The starting design is an antibody Fv set against a helical stretch of a KTSC domain-containing protein from Bacillus.

Target: MKRDPVQSTAMKSVGYEVAKQIVEVEFPDGDVYQYYPVPENIYKEFITADSLGTFFNKHIKPHYECRRINK

Starting design: VH: EVKLVESGGGLVKPGGSLKLSCAASGFTFNKDLLSWVRQTADKRLEWVASIDLFTLTLYSGSVKGRFTISRDIARNILYLQMSSLRSEDTAMYYCARGIANGQGMYYWGQGTLVTVSA VL: DVVVTQTPLSLPVSLGDQASISCRSSQSLLDILGKNYLEWYLQKPGQSPKLLIYKGSNRASGVPDRFSGSGSGTDFTLKISRVEAEDLGVYYCFQDLQSPYTFGGGTKLEIK

Binder residues are labelled HC (heavy chain) or LC (light chain) and numbered sequentially along each chain. Unlabelled residues are the target's. CDR-H2 covers Y43, I47 and the N-terminal loop around D4, while CDR-L1 and CDR-L3 form polar contacts with E40, N41, K44 and E45. All structures and binding outcomes are computed rather than measured.

## Trial 1: LC 31 and 101

With LC D to L at position 31 and Y to M at position 101, the design is far less likely to bind, by the model. The original side chains hydrogen-bond to N41, and to E40 and K44, respectively. Their nonpolar replacements cannot do likewise, but the predicted placement is too uncertain to interpret.

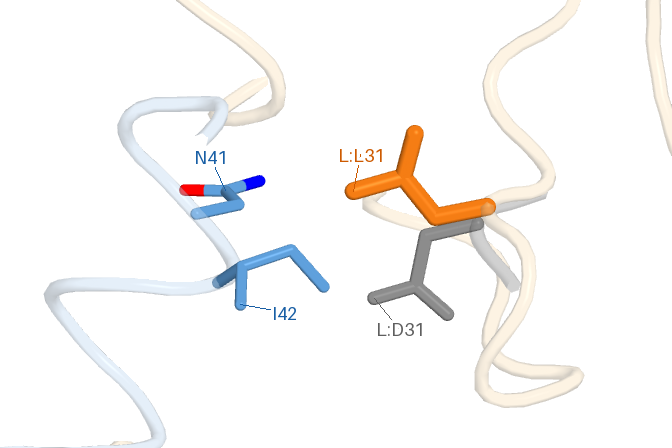
LC D to L at position 31 near N41 and I42, with old side chains gray, new ones orange and target residues blue. Here and below, any dashes link polar atoms that lie close in one sampled model; the text follows the consensus of the predictions, so the two can differ.

## Trial 2: HC 101 and LC 96

HC N to R at position 101 and LC D to N at position 96 leave predicted binding essentially unchanged. HC R101 gives CDR-H3 new contacts with T48 and a salt bridge to E45, while LC N96 keeps the backbone hydrogen bond to K44. The starting design remains the current lead.

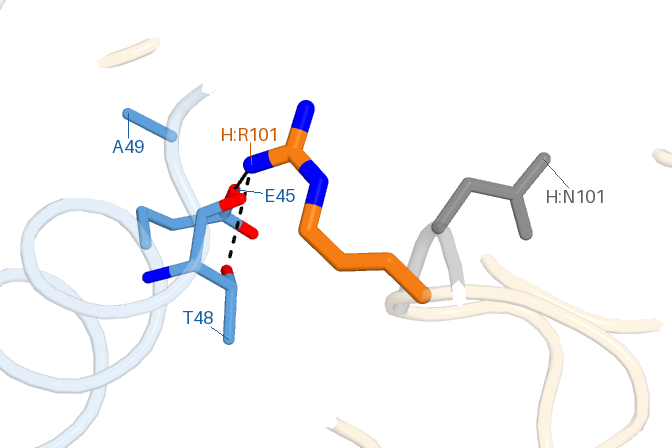
HC N to R at position 101, with E45, T48 and A49.

## Trial 3: HC 54 and LC 31

HC F to V at position 54 and LC D to N at position 31 make binding far more likely, by the model. The smaller HC V54 keeps I47 but leaves D4 and V6. LC N31 retains the N41 hydrogen bond, and shedding a negative charge may suit a surface bearing E40 and E45. Both substitutions carry forward, their contributions unseparated.

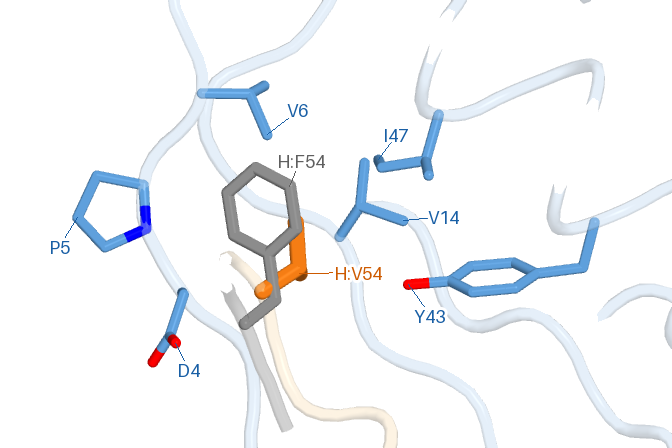
HC F to V at position 54, with D4, V6 and I47.

## Trial 4: LC 37

LC Y to R at position 37 sharply lowers the modelled likelihood of binding. The tyrosine packs against N41 and E45 and hydrogen-bonds to E45. Arginine forms a salt bridge with E45 but approaches K44, so repulsion and lost ring packing probably outweigh it.

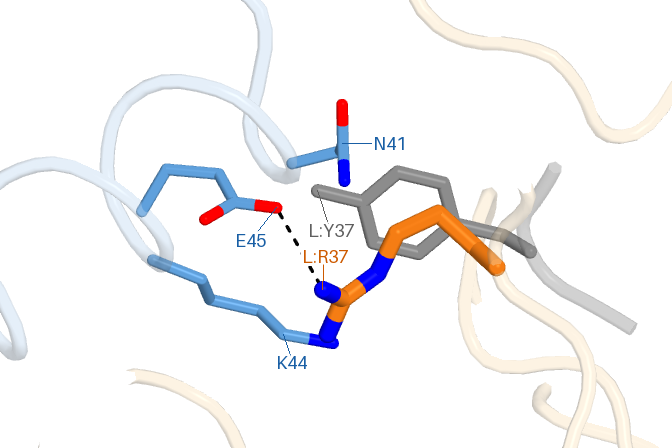
LC Y to R at position 37, with N41, K44 and E45.

## Trial 5: HC 56 and LC 97

The model rates HC L to V at position 56 plus LC L to F at position 97 as more likely to bind. HC V56 preserves packing against Y16 and Y43. LC F97 still rests on N41 and adds a backbone hydrogen bond to it, while HC L53 gains contact with I47. The pair enters the current lead.

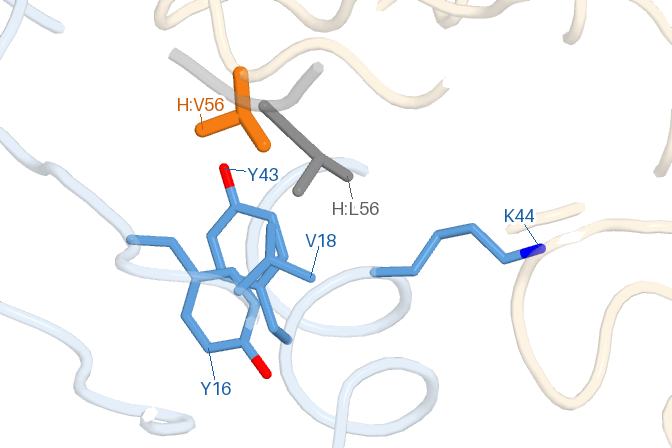
HC L to V at position 56, with Y16 and Y43.

## Trial 6: LC 35 and 96

After LC K to D at position 35 and D to R at position 96, binding is predicted to be much less likely. LC D35 turns a salt bridge with E45 into a like-charge encounter, and LC R96 loses the salt bridge and backbone bond to K44. Both reversals appear to oppose the target's charge pattern.

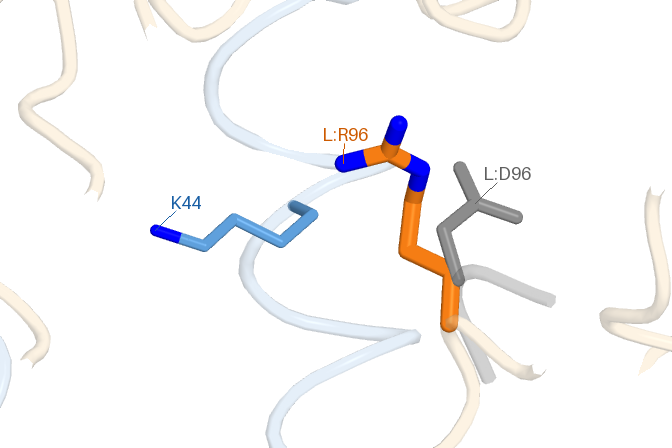
LC D to R at position 96, with K44.

## Trial 7: HC 52

HC D to I at position 52 is more likely to bind, by the model. Isoleucine gives up a hydrogen bond to Y43 but extends packing from Y43 and I47 to K44. A nonpolar side chain probably suits this greasy patch better than a carboxylate, which is costly to bury. This variant becomes the current lead.

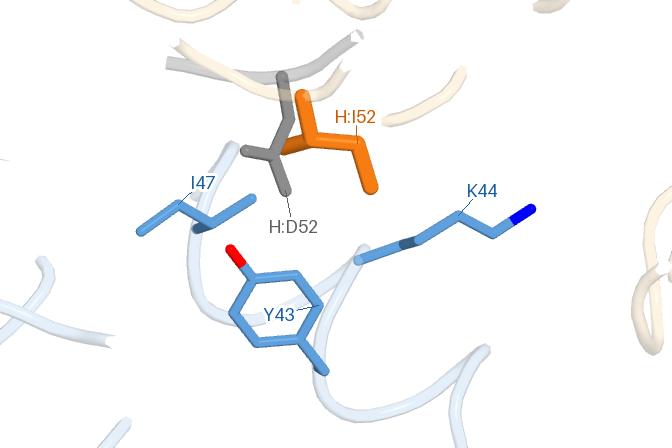
HC D to I at position 52, with Y43, K44 and I47.

## Trial 8: LC 31 and 33

LC N to D at position 31 and L to E at position 33 reduce the predicted chance of binding. LC D31 still hydrogen-bonds to N41 but packs less. LC E33 hydrogen-bonds to H59 while abandoning the leucine's contacts with I42, E45 and F55, plausibly a poor exchange on a largely hydrophobic patch.

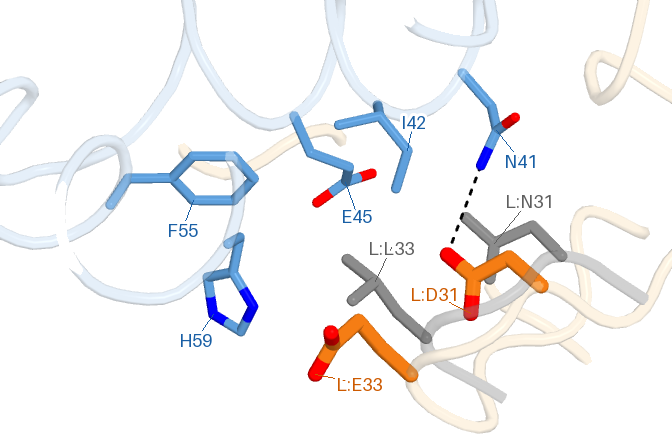
LC N to D at position 31 and L to E at position 33, with N41, I42, E45, F55 and H59.

## Trial 9: LC 97 and 98

LC F to L at position 97 with Q to K at position 98 is about as likely to bind as the current lead, by the model. LC L97 packs against N41 without the backbone bond, and LC 98 only grazes E40 in either form. The aromatic ring seems dispensable, though neither substitution is kept.

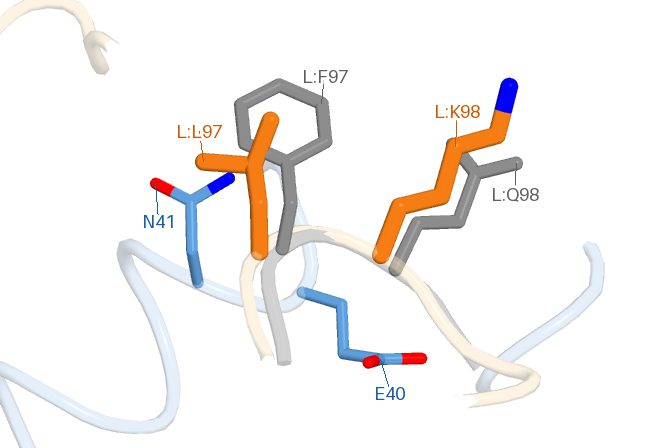
LC F to L at position 97 and Q to K at position 98, with E40 and N41.

## Trial 10: HC 52 and LC 31

HC I to D at position 52 and LC N to D at position 31 leave the design far less likely to bind, by the model. HC D52 regains the Y43 hydrogen bond but loses K44, and LC D31 packs less against N41. The drop exceeds the gain in trial 7, suggesting that the LC aspartate carries its own cost.

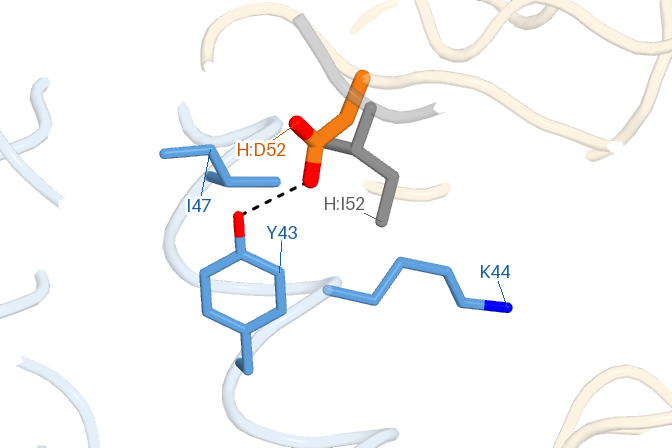
HC I to D at position 52, with Y43, K44 and I47.

## Trial 11: HC 102 and LC 31

Pairing HC G to S at position 102 with LC N to L at position 31 makes predicted binding less likely. HC S102 gains a hydrogen bond to T48. LC L31 packs against N41 and I42 but loses the N41 hydrogen bond, a possible cause of the decline.

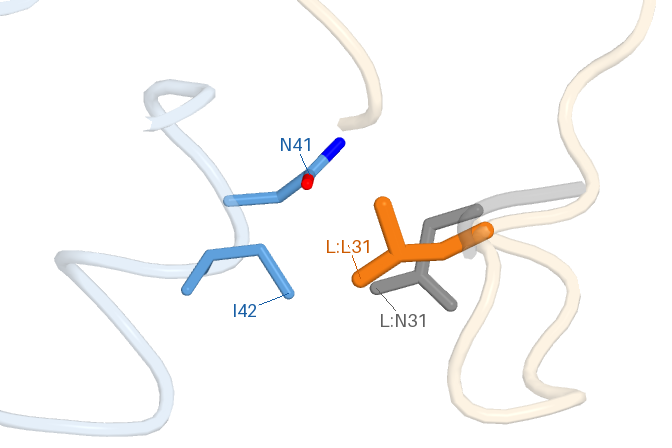
LC N to L at position 31, with N41 and I42.

## Trial 12: HC 102 and LC 32

HC G to E at position 102 and LC I to V at position 32 make little difference to the model's assessment. LC V32 still reaches I42. HC E102 brings a like charge near E45, and the contacts do not explain why this is tolerated. The current lead stands.

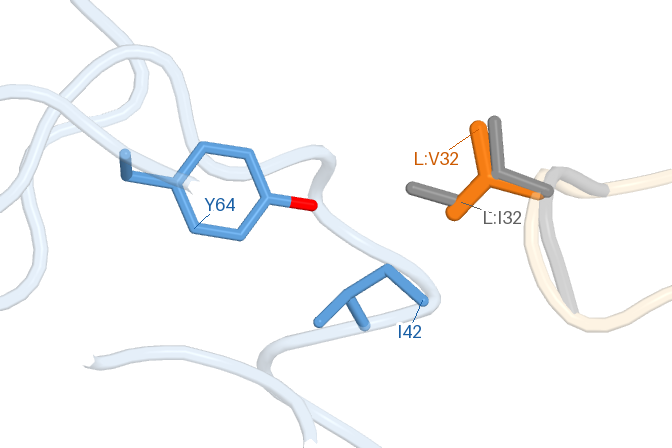
LC I to V at position 32, with I42 and Y64.

## Trial 13: LC 32 and 98

With LC I to A at position 32 and Q to H at position 98, predicted binding holds steady. LC A32 nearly loses contact with I42, and LC H98 only brushes Q21 and E40. Both positions appear peripheral, and neither substitution is retained.

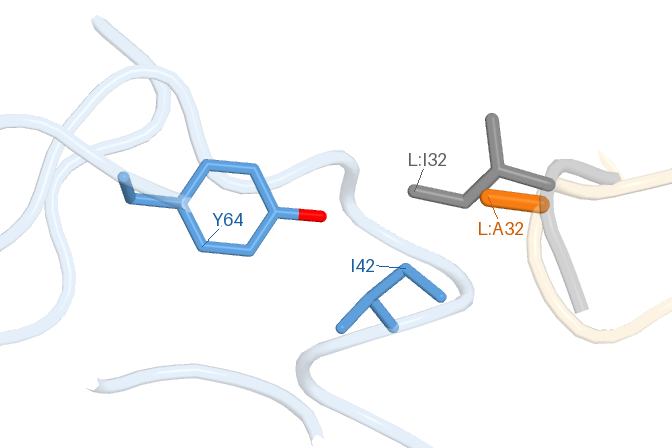
LC I to A at position 32, with I42 and Y64.

## Trial 14: HC 53 and 58

HC L to R at position 53 and L to K at position 58 are together less likely to bind, by the model. HC R53 keeps D4 and I47, while HC K58 keeps V18 and exchanges packing on E40 for a salt bridge. Placing charges against nonpolar I47 and V18 may cost more than that bridge returns.

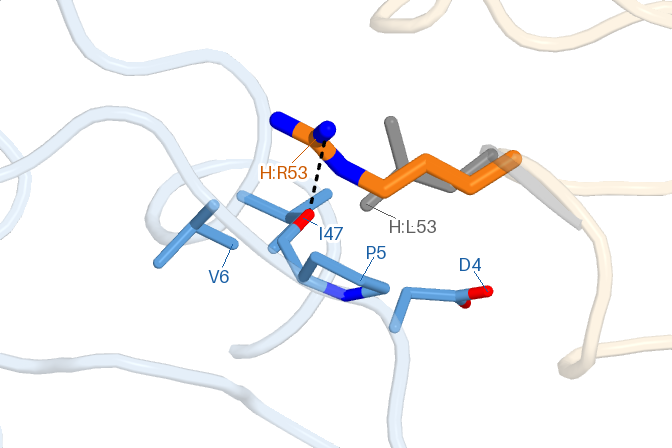
HC L to R at position 53, with D4, V6 and I47.

## Trial 15: HC 101 and LC 99

HC N to I at position 101 and LC S to H at position 99 produce no clear shift in predicted binding. HC I101 turns marginal contact into packing on K44, I47 and T48. LC H99 keeps the hydrogen bonds to E40 and packs against it. The added contact brings no evident benefit, and the current lead is retained.

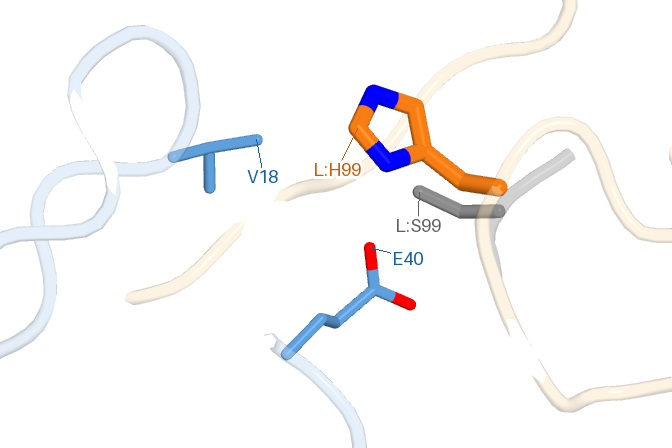
LC S to H at position 99, with V18 and E40.

## Trial 16: HC 58 and LC 31

For HC L to N at position 58 with LC N to L at position 31, the model finds binding much less likely. HC N58 trades packing on E40 for a hydrogen bond, and LC L31 again loses its bond to N41. The steeper fall than in trial 11 hints that HC 58 prefers leucine.

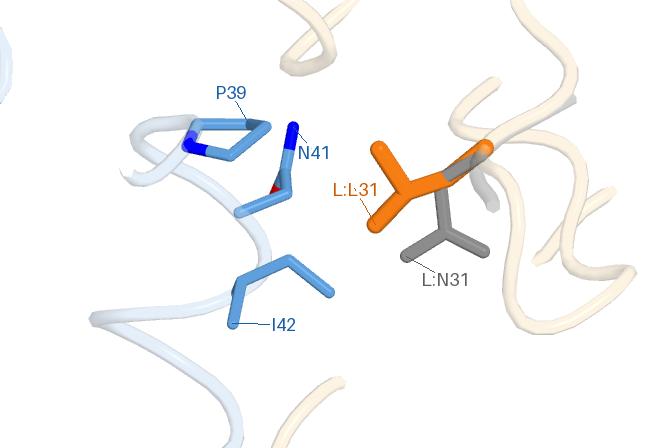
LC N to L at position 31, with P39, N41 and I42.

## Trial 17: LC 32 and 35

LC I to Y at position 32 and K to H at position 35 leave the modelled likelihood of binding about level. LC Y32 keeps I42 and adds hydrogen bonds to Y64 and the H59 backbone. LC H35 replaces the E45 salt bridge with a hydrogen bond, so gains and losses may offset. Neither substitution carries forward.

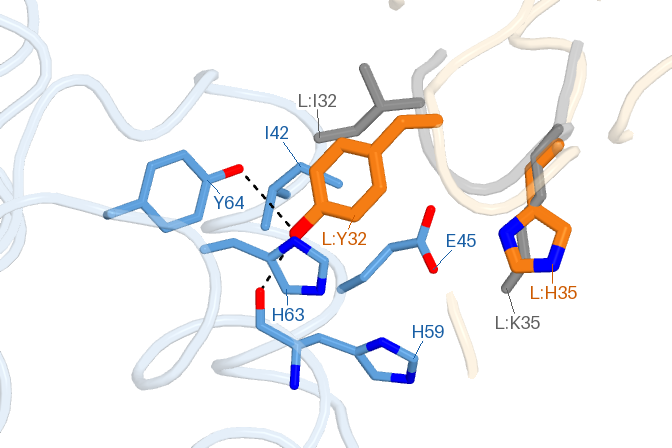
LC I to Y at position 32 and K to H at position 35, with I42, E45, H59 and Y64.

## Final design and target preferences

The best design comes from trial 7 and carries HC I52, V54 and V56 with LC N31 and F97. By the model, it is far more likely to bind than the starting design, and its interface is confidently predicted.

Final design: VH: EVKLVESGGGLVKPGGSLKLSCAASGFTFNKDLLSWVRQTADKRLEWVASIILVTVTLYSGSVKGRFTISRDIARNILYLQMSSLRSEDTAMYYCARGIANGQGMYYWGQGTLVTVSA VL: DVVVTQTPLSLPVSLGDQASISCRSSQSLLNILGKNYLEWYLQKPGQSPKLLIYKGSNRASGVPDRFSGSGSGTDFTLKISRVEAEDLGVYYCFQDFQSPYTFGGGTKLEIK

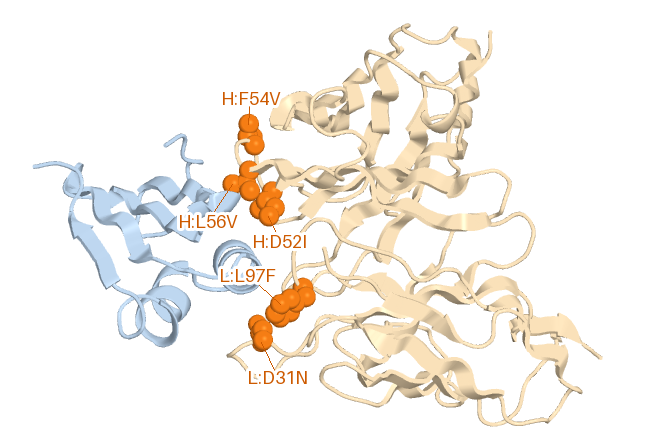
The final complex, with the target pale blue, the binder pale orange and substituted side chains as orange spheres.

The predictions favor aliphatic side chains across CDR-H2: isoleucine at HC 52 against Y43 and I47, valines at HC 54 and 56, and leucines at HC 53 and 58. On the light chain, they favor neutral, hydrogen-bonding asparagine at LC 31 for N41, leucine at LC 33 for I42 and F55, and tyrosine at LC 37. LC K35 and D96 complement E45 and K44, while LC S99 and Y101 hydrogen-bond to E40. LC 32, LC 98 and HC 101 appear permissive.

The predictions argue against charges on the hydrophobic patches, arginine beside K44, aspartate at LC 35, and leucine or aspartate at LC 31. Only the preferences at HC 52 and LC 37 rest on trials with a single substitution, so the others are less certain.